# Mutating a minibinder against a FAS1 domain

How can a small helical protein hold a surface that mixes oily side chains with charged and polar ones? It has to cover the nonpolar groups without crowding them and give nearby polar groups suitable partners. The target here is a FAS1 domain-containing protein from the Closterium peracerosum-strigosum-littorale complex, and the binder has 63 residues.

Target sequence: MALKNVSGRIMFSLLAFFTVCFSFRTASADATEAIALVQQIKHPFLSTFSQIFSKFVQSESELFSEPSTLLVPSNIGFEQIQWDAFTEDQQRRIFRLHVLQGRWELSDLLNAQPGSNFTTRDNGRLVTKVKKDRECYFQTYPPMKIPAPLNIPAAASTDRLIAHGVTFVFLPPNFLACPASEEICDK

Starting binder: MTVGQAIKEFGKEYEGDKEATFDELWEEFLDLLAENGLATTDEEYLELIRTAFKAVYYLEIRN

Folding the sequences together gives this model.
Amino acid sequence: MALKNVSGRIMFSLLAFFTVCFSFRTASADATEAIALVQQIKHPFLSTFSQIFSKFVQSESELFSEPSTLLVPSNIGFEQIQWDAFTEDQQRRIFRLHVLQGRWELSDLLNAQPGSNFTTRDNGRLVTKVKKDRECYFQTYPPMKIPAPLNIPAAASTDRLIAHGVTFVFLPPNFLACPASEEICDK
Amino acid sequence: MTVGQAIKEFGKEYEGDKEATFDELWEEFLDLLAENGLATTDEEYLELIRTAFKAVYYLEIRN
């Protein structure tokens, strides 16, 4: 007889615990999928960005709660900038600029018309497809001097996420003046 | 000096024959890499370098 009341209180406590565990598991699942995506990037010349991604993945896991495309700059691209000269907040903005809304397969990117815009997760800033013969190039606004070719398609893939390798690093406007351009630092 | 830096500086500093073919400039660039201890026999890495160099050739050297 007393066990009926104890059973009811135990079931209520387990239900509350179960609800909290489901919420935590959902948030952990988003971060887990993003980490799994980056761990699939085995291409030796994309390793710099994979290390950078590991630094930010936990604090930026909400970027991957919706289907997304990661444009992974090559090690050659990182060799052209002074990554360590950026502040952590600047590095975080550069990271977000490489995450597109939507999961875009290679065929989606190749079939897009030149001038097509892809919204990034850096405050909705755009990355634009540029025509170059039959190749797929991307640039940011304002235009990069040299657009970045898509050169390592489908470097990693999960249900909701996909990664493609691009040659050069996208930078937000005015960032070029500090580490790779003097315009930002002077103005 | 790294390969990425060499590509960037080659595009900015090129003052040679504007009518040189891609293959001619590519061979010149490979010689530059070798002179700086950056030569490689890794075919996959060479193709990545070639892709980056081709972008510079078309967009900075040829206009």

All structures and effects on binding are computed, not measured. Each trial makes one mutation in the baseline, the best design so far.

## Trial 1: A52S

Binder Ala52, in helix 3, rests against target Phe168. Serine here is predicted to be harmful, so the baseline stays. Ser52 hydrogen-bonds to target Thr167, but binder residues 52 and 55 both lose Phe168. The new bond probably cannot repay the lost nonpolar contact.

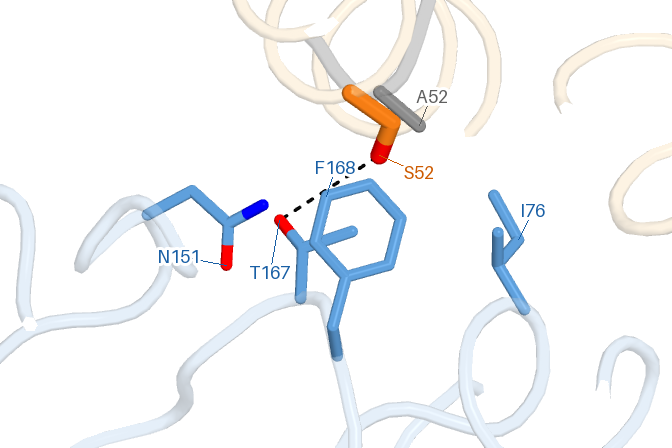
A52S beside target Thr167 and Phe168, with the old side chain gray, the new one orange and target residues blue. Dashes in these pictures mark polar contacts in a single prediction; the text goes by what most predictions agree on, which may be fewer bonds.

## Trial 2: I49W

Binder Ile49, also in helix 3, meets target Ile76. Tryptophan is predicted to destabilize the complex severely and is dropped. The mutant has no reliable bound arrangement from which to read contacts, though the large ring may simply not fit.

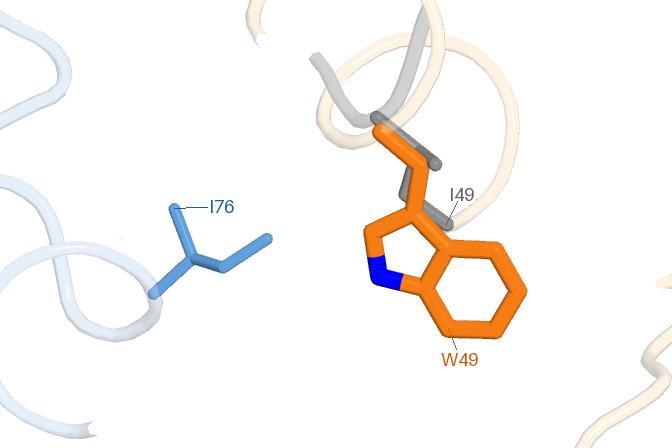
I49W with target Ile76.

## Trial 3: L59K

Late in helix 3, binder Leu59 lies against target Ile146 and Pro147. Lysine is predicted to stabilize the complex greatly, and L59K enters the baseline. Lys59 keeps both contacts, while binder Glu15 gains a salt bridge to target Lys145. Lysine's hydrocarbon stem can stand in for leucine, and the new bridge may help, but the contacts do not fully explain so large a gain.

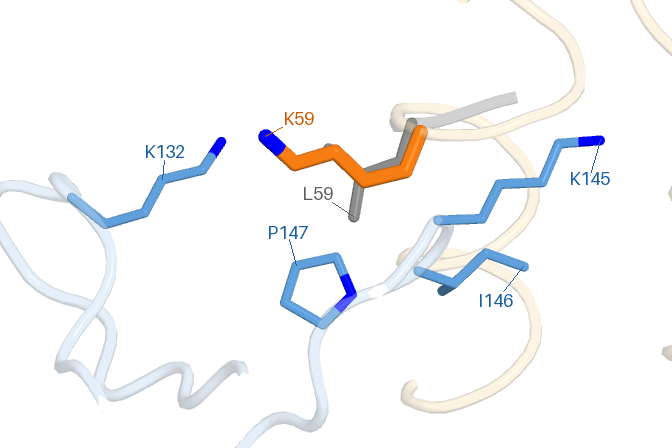
L59K among target Lys132, Lys145, Ile146 and Pro147.

## Trial 4: E44L

Binder Glu44, early in helix 3, touches target His43 and hydrogen-bonds to it. The change to leucine is predicted to be very harmful and is not kept. Leu44 contacts target His43 and Phe45, while binder Leu48 trades target Ile152 for Ser74. Leucine's side chain cannot hydrogen-bond, which likely contributes to the loss.

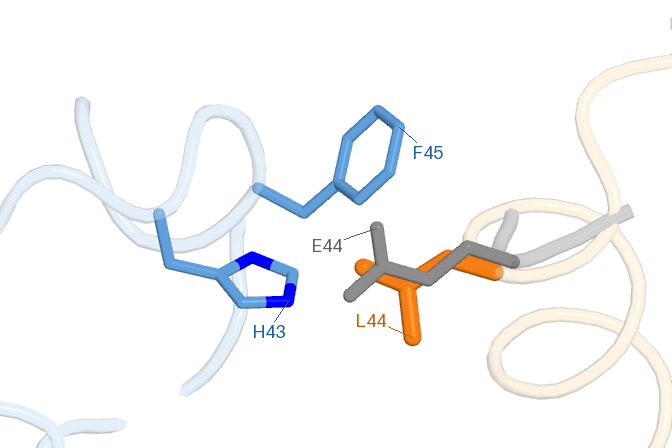
E44L near target His43 and Phe45.

## Trial 5: E44Y

Tyrosine now replaces binder Glu44, the partner of target His43. Strong destabilization is predicted, and the baseline is unchanged. Tyr44 touches His43 without a hydrogen bond, the binder shifts, and its Ala55 loses target Phe168. A hydroxyl on a rigid ring seems a poor substitute for a flexible carboxylate.

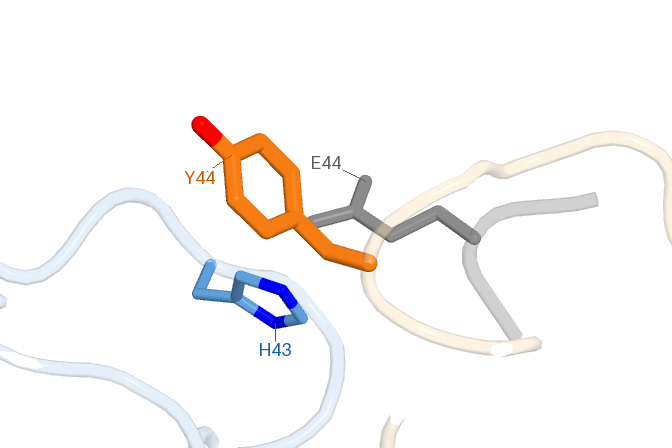
E44Y with target His43.

## Trial 6: E44R

Arginine reverses the charge of binder Glu44 beside target His43. It is predicted to do substantial harm, so glutamate stays. Arg44 touches target His43 and Pro44, but several distant contacts weaken or vanish, including the bridge from binder Glu15 to target Lys145. Every replacement tried here loses the hydrogen bond, suggesting that His43 prefers an acidic neighbor.

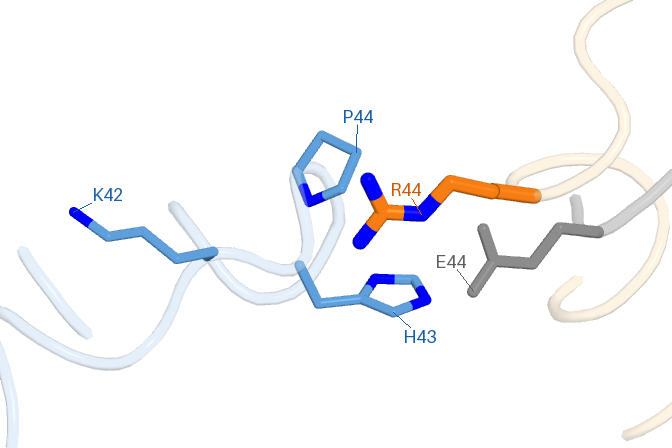
E44R beside target Lys42, His43 and Pro44.

## Trial 7: Y45I

Binder Tyr45, in helix 3, sits against target Phe45 and Ile76. Isoleucine is predicted to destabilize the complex heavily and is discarded. The binder's placement becomes uncertain. Plausibly, a shorter, branched side chain cannot span these partners as the ring does.

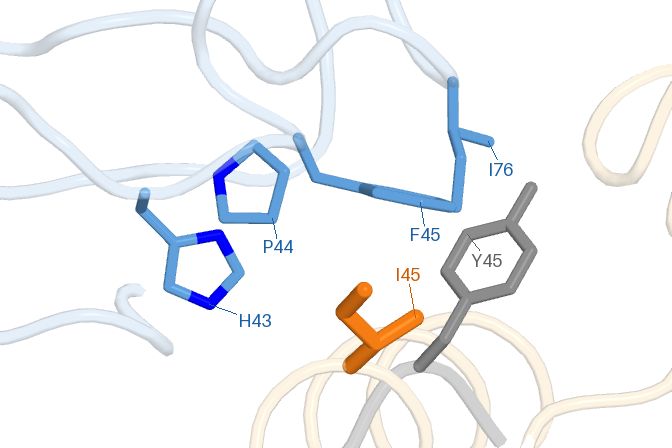
Y45I among target His43, Pro44, Phe45 and Ile76.

## Trial 8: D42G

Binder Asp42, in the loop before helix 3, only grazes target Phe45. Glycine is predicted to be harmful, leaving the baseline in place. Gly42 makes no lasting target contact. So faint a contact hardly explains the result, and added loop flexibility or the missing charge may matter more.

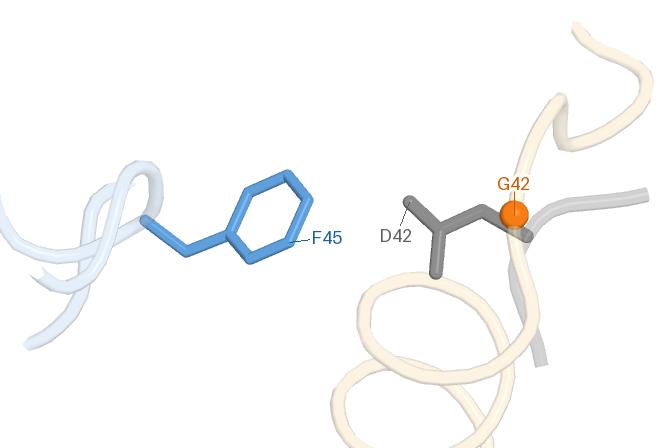
D42G near target Phe45.

## Trial 9: T2D

Binder Thr2, just before helix 1, touches target Glu79. The prediction for aspartate is marked destabilization, and threonine is retained. Asp2 still meets Glu79, placing negative charges together, so repulsion is the likely cause. Binder Glu15 also loses its salt bridge, and binder Leu48 leaves target Ile152.

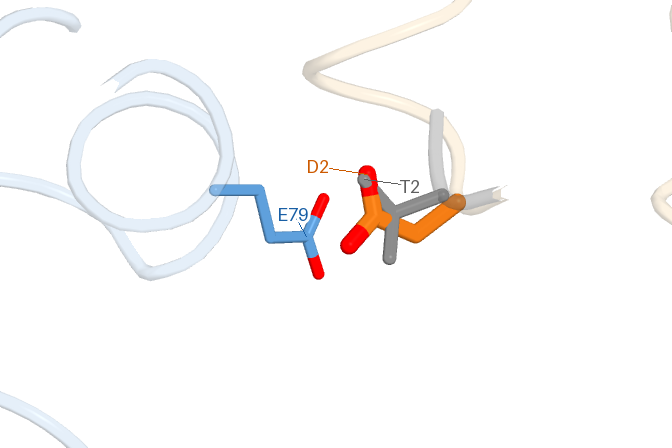
T2D with target Glu79.

## Trial 10: G4S

Binder Gly4, in helix 1, hydrogen-bonds through its backbone to target Glu79 and Gln80. Serine is predicted to be highly harmful and is set aside. No dependable binding geometry emerges. The backbone may approach the target too closely to leave room for even a small side chain.

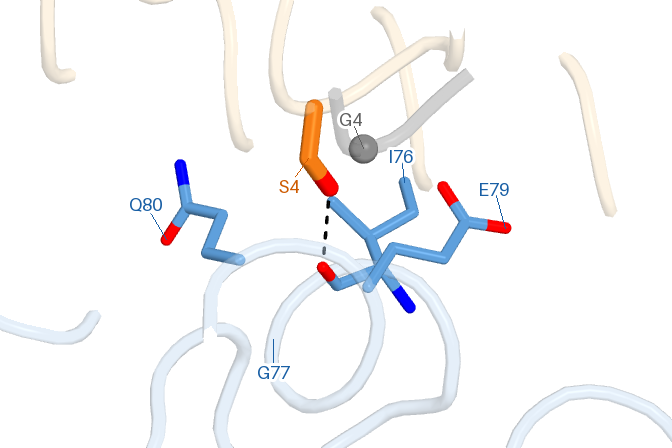
G4S among target Ile76, Gly77, Glu79 and Gln80.

## Trial 11: K59W

Binder Lys59 lies along target Ile146 and Pro147. Tryptophan is predicted to be helpful, and K59W joins the baseline. Trp59 keeps those contacts and adds target Val130 and Lys132, while binder Tyr58 also reaches Lys132. Broader coverage probably outweighs the loss of binder Glu15's salt bridge. Position 59 evidently needs no positive charge, and reach may be what both lysine and tryptophan offer over leucine.

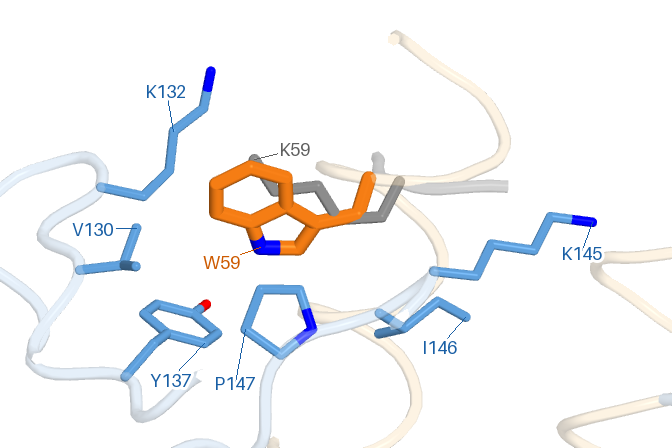
K59W among target Val130, Lys132, Ile146 and Pro147.

## Trial 12: K12R

Binder Lys12, in helix 1, brushes target Asp186. Arginine is predicted to be harmless but no real improvement, so the baseline stands. Arg12 holds no persistent target contact, suggesting that this position contributes little with either basic residue.

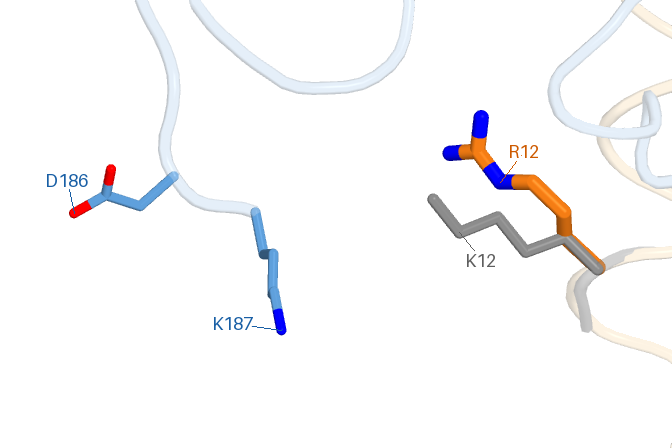
K12R near target Asp186 and Lys187.

## Trial 13: T51S

Binder Thr51, in helix 3, leans on target Pro149. Predicted stability is essentially unchanged with serine, which is not adopted. Ser51 hydrogen-bonds to target Asn151 instead, and binder Ile7 reaches target Ile76. Binder Glu44 loses its hydrogen bond to target His43. The gains and losses may cancel, and that bond alone may not explain the preference for Glu44.

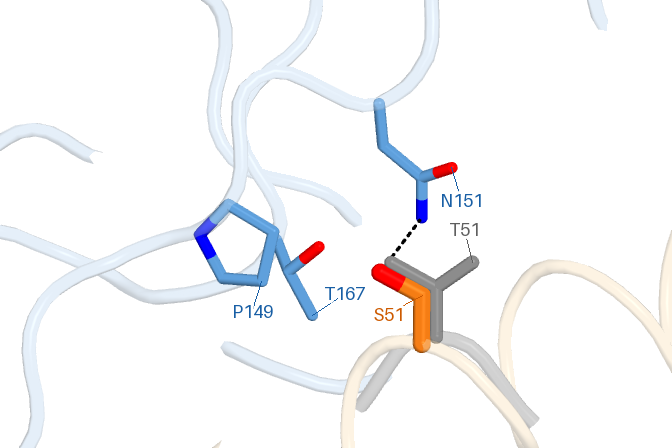
T51S beside target Pro149, Asn151 and Thr167.

## Trial 14: D42E

Glutamate lengthens binder Asp42, the loop residue that skims target Phe45. The mutation is predicted to be neutral and is not carried forward. Glu42 touches Phe45 just as lightly. Set beside the glycine result, this suggests that having a side chain, perhaps an acidic one, matters more than its length.

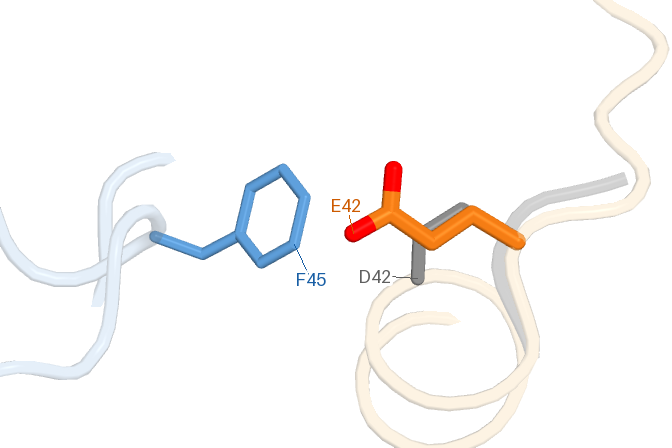
D42E near target Phe45.

## Trial 15: E47Y

Binder Glu47, in helix 3, has no regular partner on the target. Tyrosine is predicted to be neither helpful nor harmful, and the baseline remains. Tyr47 makes only glancing contact with target Asn151, probably too little for its ring to contribute.

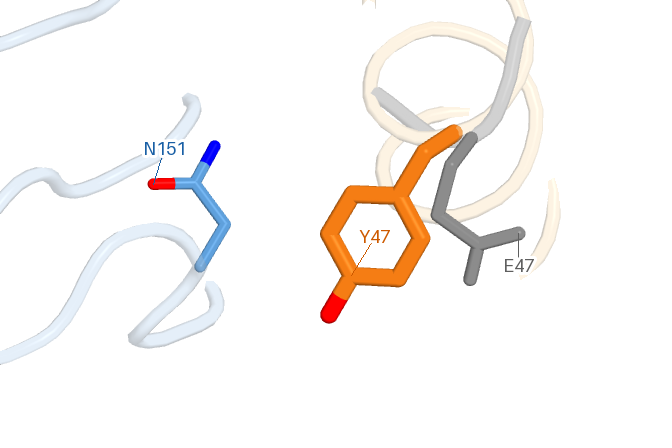
E47Y with target Asn151.

## What this target wants

The best design is the baseline from trial 11. It differs from the start only by L59W, reached through lysine, and is predicted to bind far better, with a confidently modelled interface.

Final binder: MTVGQAIKEFGKEYEGDKEATFDELWEEFLDLLAENGLATTDEEYLELIRTAFKAVYYWEIRN

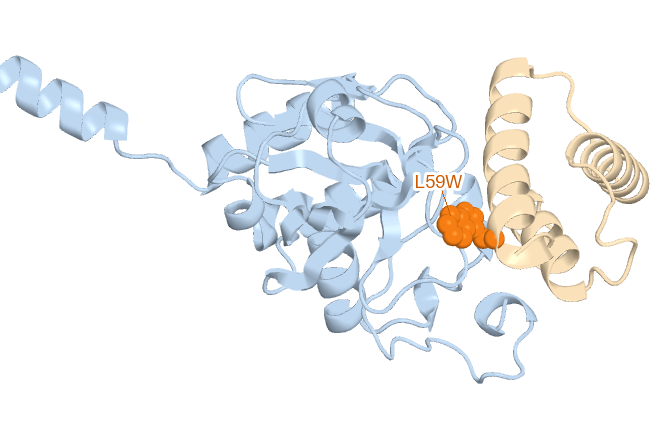
The final complex, with the target pale blue, the binder pale orange and the changed side chain, Trp59, as orange spheres.

The predictions favor a nonpolar face on binder helix 3, with each side chain sized to its site. Binder Trp59 covers target Val130, Lys132, Ile146 and Pro147. Small, nonpolar binder Ala52 suits target Phe168, aromatic binder Tyr45 spans target Phe45 and Ile76, and binder Ile49 meets Ile76 without tryptophan's bulk. Binder Leu48, Ala55 and Val56 extend this face, and binder Lys54 and Glu60 pair with target Glu135 and Lys145, though none of these was mutated.

Around that face, the predictions favor binder Glu44 beside target His43, Gly4 for the close approach to target Glu79 and Gln80, and uncharged Thr2 next to Glu79. They disfavor an acid at binder position 2, glycine at 42, and leucine, tyrosine or arginine at 44. Binder positions 12, 47 and 51 tolerate the substitutions tried, with no predicted gain.